An antibody Fv against a bacterial Aha1-like protein

The surface covered by this antibody Fv centred on a helix and the loops beside it, in a bacterial Activator of Hsp90 ATPase homologue 1/2-like C-terminal domain-containing protein. Acidic and polar residues clustered at the start of the helix, and nonpolar side chains lined its face. All structures and binding effects described here came from computation, not experiment.

Target sequence: MTTFSTKRAIPASPSSVFAAFQNPDRLARWWGPHGFTNTFETFEFQPGGKWVFSMHGPDGKTYPNESMFVSIVPNSEIVIRHVCQPHFQLTITLQEHPAGTLLAWEQAFDDDSVANAIRHIVETANEQNLDRLCAEVQSDALSAS

Starting Fv: VH: QVQLVQSGAEVKKPGSSVKVSCKASGGTFDNLLISWVRQAPGQGLEWMGWIFINIGIANYAQKFQGRVIITADESSNTAYMELNSLKSEDTAVYYCAKVDYETSEYSPDDTYFYPGIWGQGTMVTVSS VL: DIVLTQTPLSLPVSLGDQASISCRSSQSLEDSDGNSAFHWYLQKPGQSPKLLIYKVSNRASGVPDRFSGSGSGTDFTLKISRVEAEDLGVYFCSQTLEGATFTFGAGTKLELK

Numbering runs sequentially along each chain and follows no antibody scheme. At the outset, heavy-chain CDR-H2 lay over target Val114, Ala117, Ile118 and Ile121, while CDR-H3 met target Asp112, Ser113, Asn116 and Arg119. Each variant was made from, and compared with, the best design so far, called the reference.

1. With histidine in place of light-chain Gly99, in CDR-L3, the design ranked better. Glycine had only grazed target Asn116, whereas the imidazole ring rested against target His120, probably an advantage because it covered more of the helix. Target Asn116 also gained a backbone hydrogen bond from heavy-chain Asp109 and lost its packing with heavy-chain Phe113. This variant became the reference.

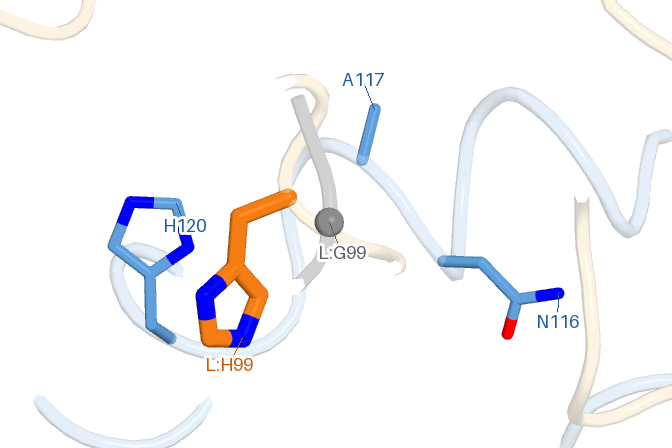
Histidine (orange) in place of light-chain Gly99 (gray), with target Asn116, Ala117 and His120 (blue). Each close-up shows one of several predicted models, with close polar atoms joined by dashes; the text goes by what most predictions agree on, which may be fewer bonds.

2. Leucine in place of heavy-chain Ile57 and tyrosine in place of heavy-chain Ala58, both in CDR-H2, lowered predicted affinity. Leucine kept the contact with target Ile118. Alanine had scarcely reached target Ile121, and tyrosine instead formed a hydrogen bond to target Asp59. These contacts did not explain the decline, and neither replacement was kept.

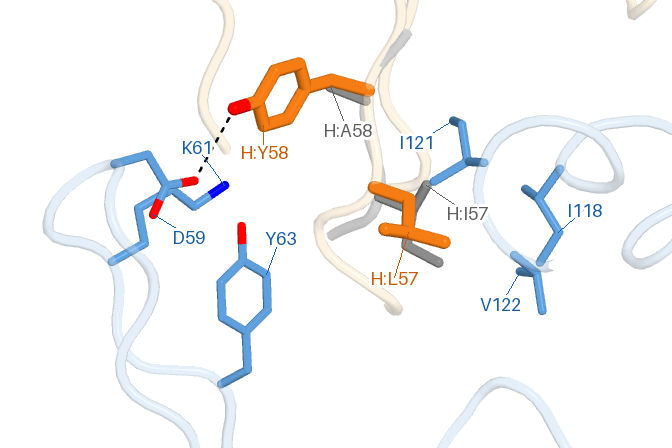
Leucine and tyrosine in place of heavy-chain Ile57 and Ala58, near target Asp59, Ile118 and Ile121.

3. Aspartate in place of heavy-chain Asn31, in CDR-H1, was expected to reduce affinity. The amide had hydrogen-bonded to target Gln85 and Asp111 while lying against Val114. Aspartate preserved the Gln85 and Val114 contacts but set a negative charge beside Asp111. Trading a hydrogen bond for repulsion was the likely cost, and asparagine stayed.

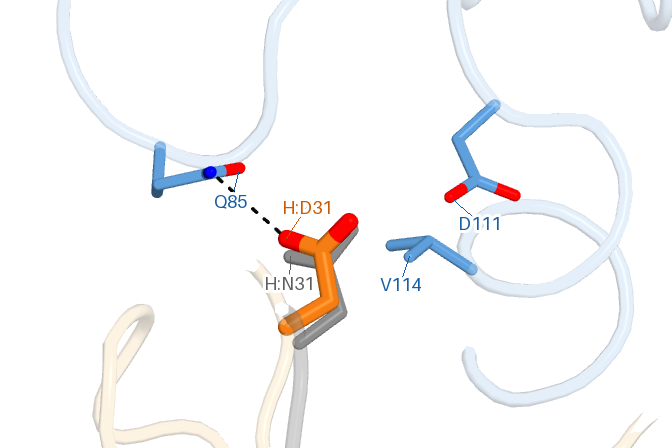
Aspartate in place of heavy-chain Asn31, with target Gln85, Asp111 and Val114.

4. Tyrosine in place of heavy-chain Asn31 left predicted affinity about the same. The ring spread over target Gln85, Pro86, Asp111 and Val114 and hydrogen-bonded to the backbone of His87, but asparagine's hydrogen bonds were gone. Elsewhere, heavy-chain Ile57 reached target Ile121, and heavy-chain Asp109 lost its backbone bond to target Asn116. Gains and losses apparently balanced, and the reference stood.

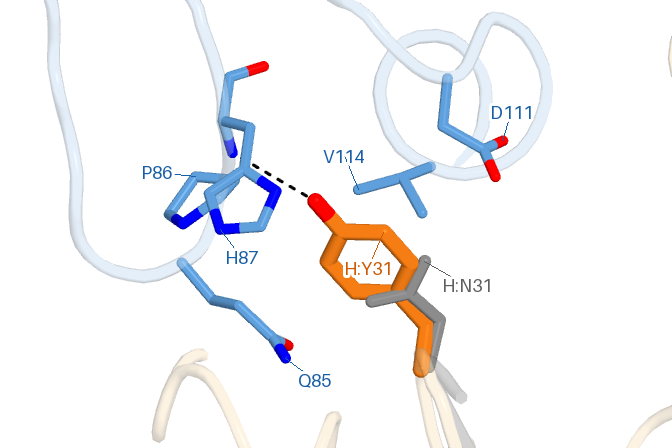
Tyrosine in place of heavy-chain Asn31, with target Gln85, Pro86, His87 and Asp111.

5. A variant with arginine in place of heavy-chain Asn31 and proline in place of heavy-chain Asp109, in CDR-H3, ranked far worse. Arginine formed a salt bridge with target Asp111 but gave up the hydrogen bond to Gln85. Proline lay against target Asp112 and forfeited the salt bridge to Arg119, while neighbouring heavy-chain Pro108 lost its backbone bond to target Asn116. The missing charge or a stiffened loop may have mattered, though arginine could not be excluded. Both were discarded.

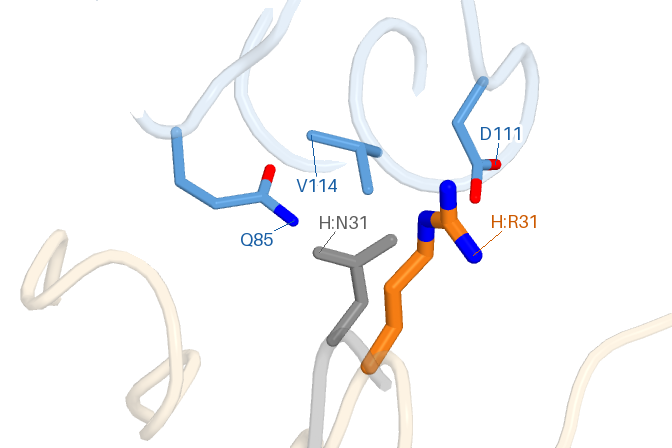
Arginine in place of heavy-chain Asn31, with target Gln85, Asp111 and Val114.

6. With phenylalanine in place of heavy-chain Ile55 (CDR-H2) and serine in place of heavy-chain Pro108 (CDR-H3), the Fv was predicted to bind more tightly. Like isoleucine, phenylalanine covered target Gln85 and Pro86, and its flat face may have suited the proline ring better. Serine kept the backbone hydrogen bond to target Asn116, added another to Thr2 and touched Asp112, although heavy-chain Asp109 lost its backbone bond to target Asn116. The pair entered the reference together.

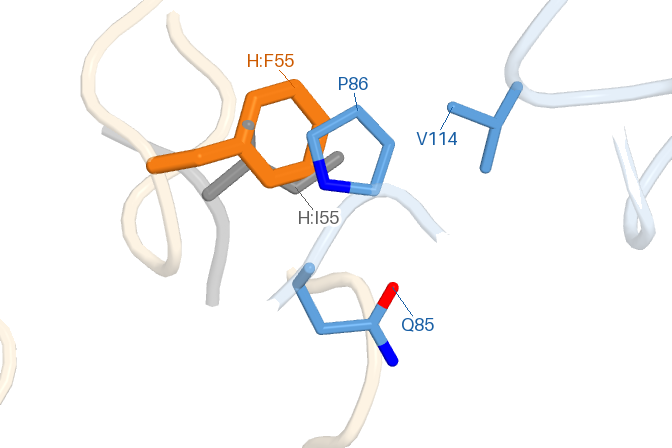
Phenylalanine in place of heavy-chain Ile55, with target Gln85, Pro86 and Val114.

7. Predicted affinity was lower with tyrosine in place of heavy-chain Ile57. Both side chains rested on target Ile118 and Ile121, so the contacts offered no clear reason. The hydroxyl may have been costly to hold near a nonpolar patch without a bonding partner. Isoleucine remained.

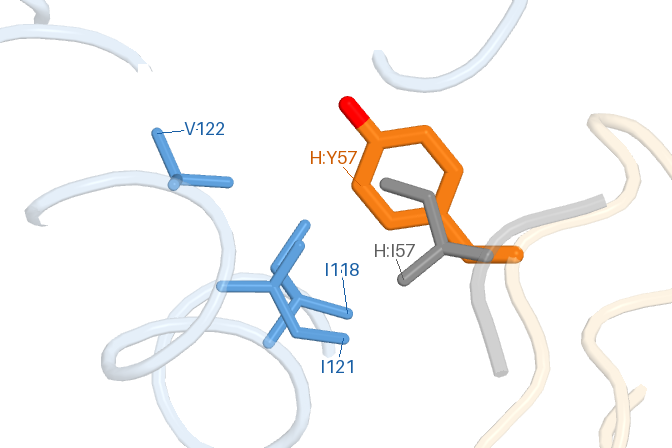
Tyrosine in place of heavy-chain Ile57, with target Ile118, Ile121 and Val122.

8. Proline in place of heavy-chain Ser108, combined with aspartate in place of light-chain His99, ranked level with the reference. Proline lost serine's backbone bonds to target Thr2 and Asn116 and only brushed Asp112. Aspartate gave up histidine's packing and hydrogen bond with target His120, which also lost its bond to heavy-chain Asn59. Why these losses cost so little was unclear. The variant was not adopted.

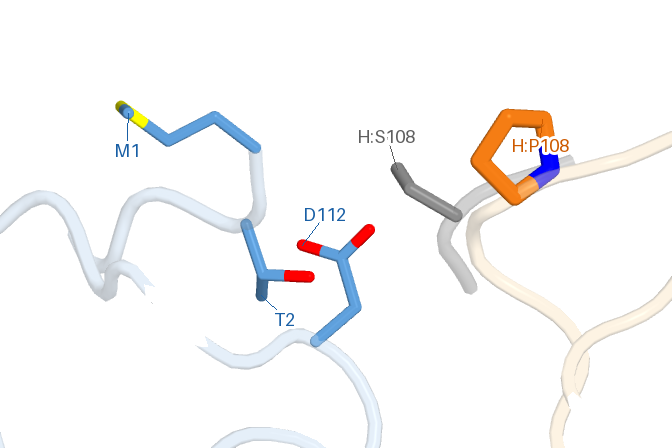
Proline in place of heavy-chain Ser108, with target Met1, Thr2 and Asp112.

9. Valine in place of heavy-chain Phe52, in CDR-H2, was expected to reduce affinity greatly. The phenyl ring had spanned target Val114, Ala117 and Ile118, and without it the Fv could not be placed reliably on the target. Valine was presumably too short to cover these adjacent helical turns, and phenylalanine was retained.

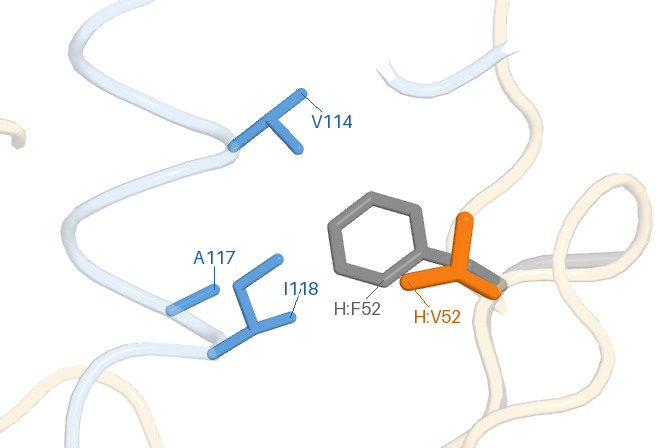
Valine in place of heavy-chain Phe52, overlaid on the earlier design's pose with target Val114, Ala117 and Ile118.

10. Tryptophan in place of heavy-chain Ile57, together with serine in place of light-chain Ala37 in CDR-L1, gave higher predicted affinity. The indole kept target Ile118 and Ile121 covered and extended to Tyr63, Pro86 and Val122. The backbone of heavy-chain Gly56 gained a hydrogen bond to target Lys61, and heavy-chain Phe113 again met target Asn116. Light-chain residue 37 made no lasting target contact in either form, so the broad indole was the likelier cause, though it was not tested alone. Both were carried forward.

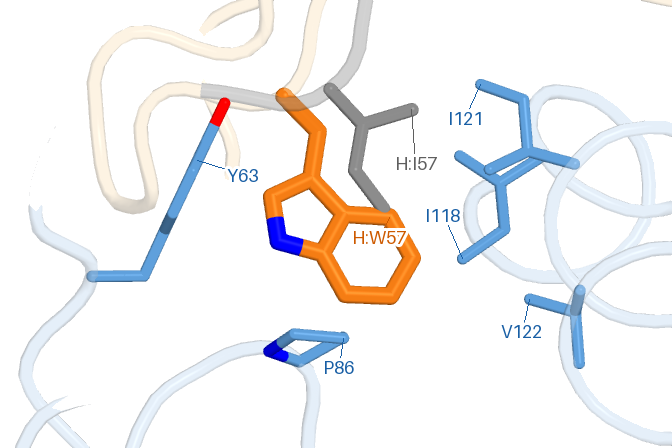
Tryptophan in place of heavy-chain Ile57, with target Tyr63, Pro86, Ile118, Ile121 and Val122.

11. The variant with isoleucine in place of heavy-chain Phe55 and asparagine in place of heavy-chain Ser107 was predicted to bind more weakly. Isoleucine still met target Gln85 and Pro86 but fell short of Val114, which phenylalanine reached in the reference. Neither residue at 107, in CDR-H3, engaged the target consistently, which pointed to the lost ring as the cause. The reference was unchanged.

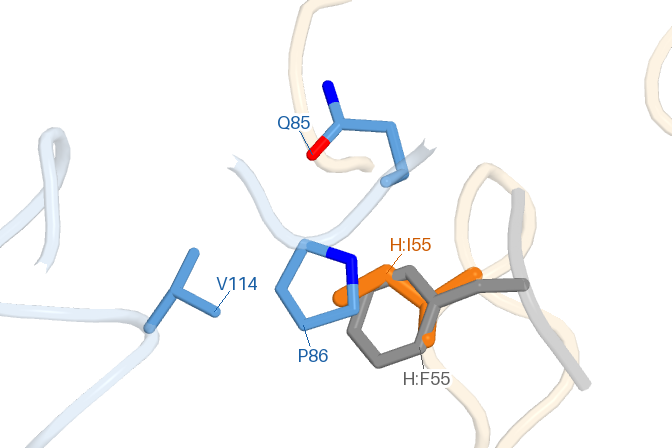
Isoleucine in place of heavy-chain Phe55, with target Gln85, Pro86 and Val114.

12. Methionine in place of light-chain Ala100, in CDR-L3, made no appreciable difference to the ranking. The longer side chain settled against target Ala117, which alanine had only skimmed, while heavy-chain Trp50 exchanged its contact with target Ile118 for Ile121. Nonpolar packing seemed to have been redistributed more than improved, and alanine was kept.

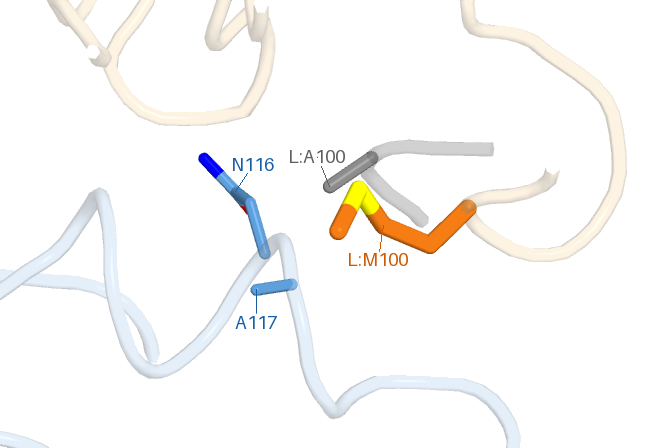
Methionine in place of light-chain Ala100, with target Asn116 and Ala117.

13. Tryptophan in place of heavy-chain Phe52 ranked far worse. No dependable binding arrangement emerged, so its contacts could not be described. The indole may have been too bulky for the space that phenylalanine occupied over target Val114, Ala117 and Ile118. Taken with the valine result, this suggested a close fit, and Phe52 stayed.

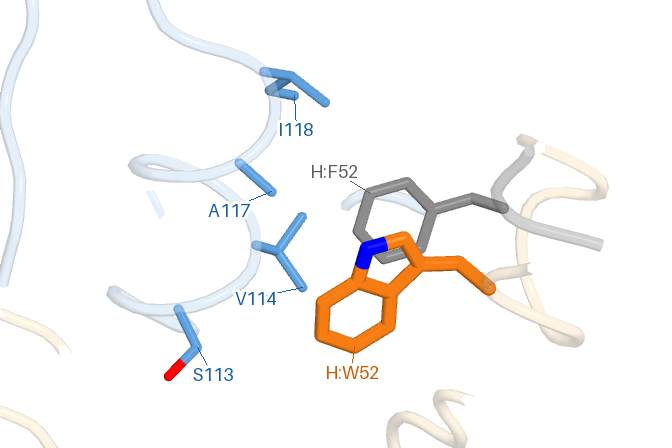
Tryptophan in place of heavy-chain Phe52, with target Ser113, Val114, Ala117 and Ile118.

14. Predicted affinity was much lower with tyrosine in place of heavy-chain Phe55 and proline in place of heavy-chain Thr103, in CDR-H3. Phenylalanine had covered target Gln85, Pro86 and Val114, and threonine had touched target Asp112 and hydrogen-bonded to Ser113. The new complex was too uncertain to interpret. Proline, which cannot donate a hydrogen bond, might have upset the loop, or tyrosine's hydroxyl might have fitted poorly. The pair was dropped.

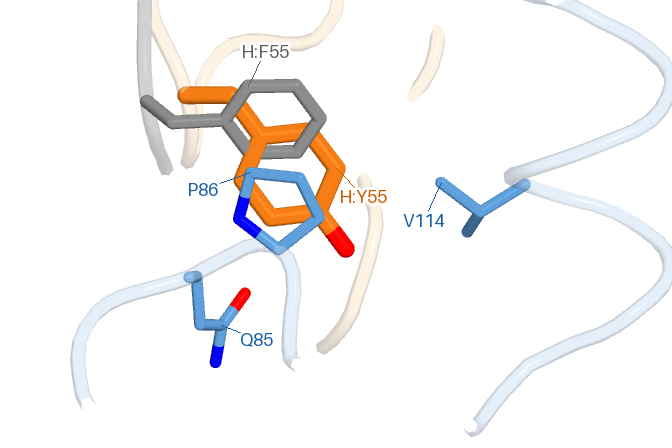
Tyrosine in place of heavy-chain Phe55, with target Gln85, Pro86 and Val114.

15. With leucine in place of heavy-chain Tyr101, in CDR-H3, the Fv was predicted to bind about as tightly as before. Leucine took over the packing against target Ser113, which apparently needed no aromatic ring. Heavy-chain Asn54 gained contact with target Gln85, while heavy-chain Asn31 and Thr103 lost their hydrogen bonds to target Gln85 and Ser113, respectively. The reference kept tyrosine.

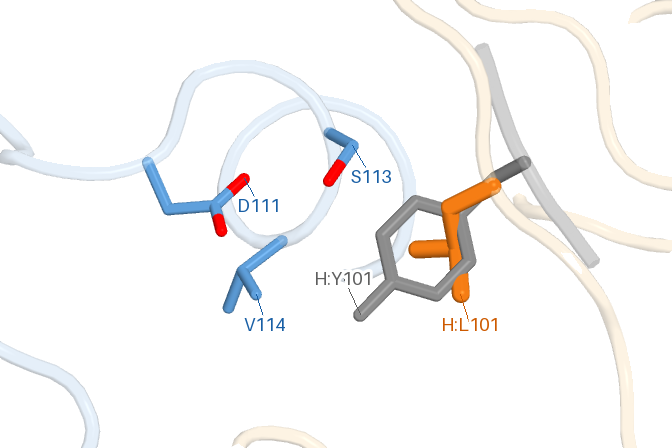
Leucine in place of heavy-chain Tyr101, with target Asp111, Ser113 and Val114.

16. Tryptophan in place of heavy-chain Phe55 and aspartate in place of heavy-chain Thr103 were together expected to reduce affinity sharply. Tryptophan covered target Gln85, Pro86 and Val114, as phenylalanine had. Aspartate hydrogen-bonded to the backbone of target Ser113 but brought a carboxylate close to Asp111 and Asp112, where threonine had been neutral. Repulsion was a plausible cause, although the larger ring could have contributed. Neither was retained.

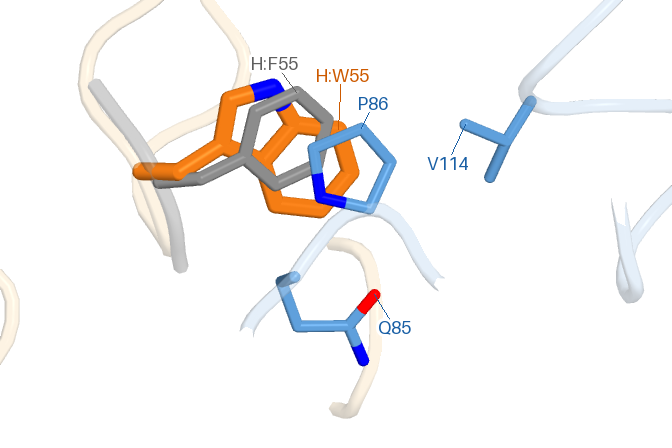
Tryptophan in place of heavy-chain Phe55, with target Gln85, Pro86 and Val114.

17. Aspartate in place of both heavy-chain Ser108 and light-chain His99 left predicted affinity essentially unchanged. Heavy-chain Asp108 lost the backbone bonds to target Thr2 and Asn116, and light-chain Asp99 lay against target Ala117 instead of Arg119 and His120. Heavy-chain Phe113 shifted from target Asn116 to Ser113, which lost its hydrogen bond with heavy-chain Thr103. As in variant 8, the contacts did not account for the tolerance, and the reference stood.

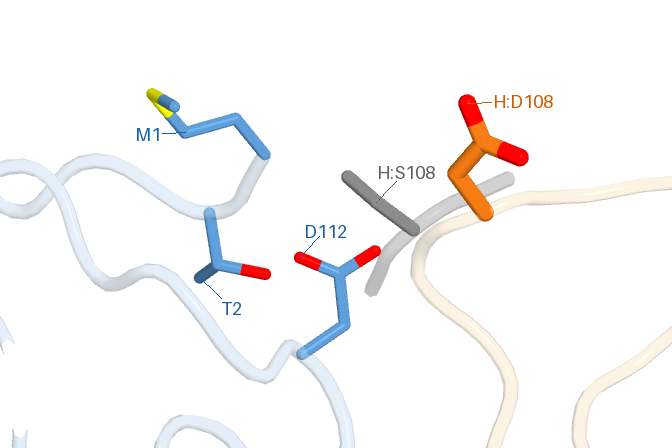
Aspartate in place of heavy-chain Ser108, with target Met1, Thr2 and Asp112.

The best design overall was variant 10, which had accumulated heavy-chain Phe55, Trp57 and Ser108 and light-chain Ser37 and His99. It ranked far better than the starting Fv, and its interface was predicted with confidence.

Final Fv: VH: QVQLVQSGAEVKKPGSSVKVSCKASGGTFDNLLISWVRQAPGQGLEWMGWIFINFGWANYAQKFQGRVIITADESSNTAYMELNSLKSEDTAVYYCAKVDYETSEYSSDDTYFYPGIWGQGTMVTVSS VL: DIVLTQTPLSLPVSLGDQASISCRSSQSLEDSDGNSSFHWYLQKPGQSPKLLIYKVSNRASGVPDRFSGSGSGTDFTLKISRVEAEDLGVYFCSQTLEHATFTFGAGTKLELK

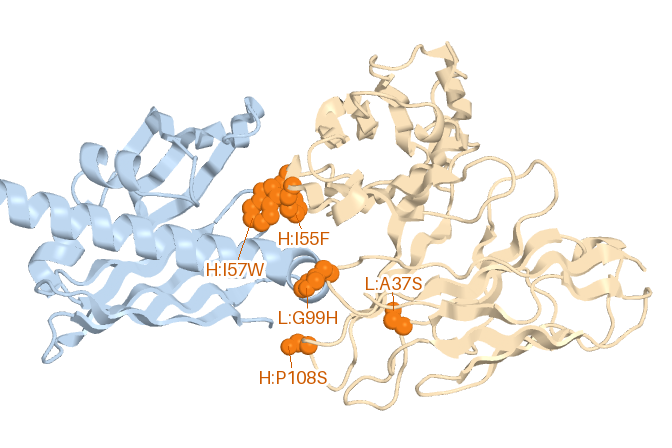
The final complex, with the target pale blue, the Fv pale orange and side chains that differ from the start as orange spheres.

Against this target, the predictions favoured well-fitted aromatic rings in heavy-chain CDR-H2, covering the nonpolar helix face and the adjacent loop alongside heavy-chain Trp50. Position 52 called for phenylalanine, since both valine and tryptophan ranked far worse. Phenylalanine at 55 and tryptophan at 57 were also preferred, on evidence from paired replacements. A ring alone was not enough at 57, where tyrosine reached no new surface and ranked below isoleucine.

Around this core, the predictions favoured neutral side chains at heavy-chain 31 and 103, and an aspartate at heavy-chain 109 facing target Arg119, although 103 and 109 were never varied alone. Histidine surpassed glycine at light-chain 99, yet aspartate was tolerated there when heavy-chain 108 also changed. Heavy-chain 101 and light-chain 100 accepted other nonpolar residues. The changes to avoid were negative charge beside target Asp111 and Asp112, resizing heavy-chain Phe52 and, less certainly, proline at heavy-chain 103 or 109.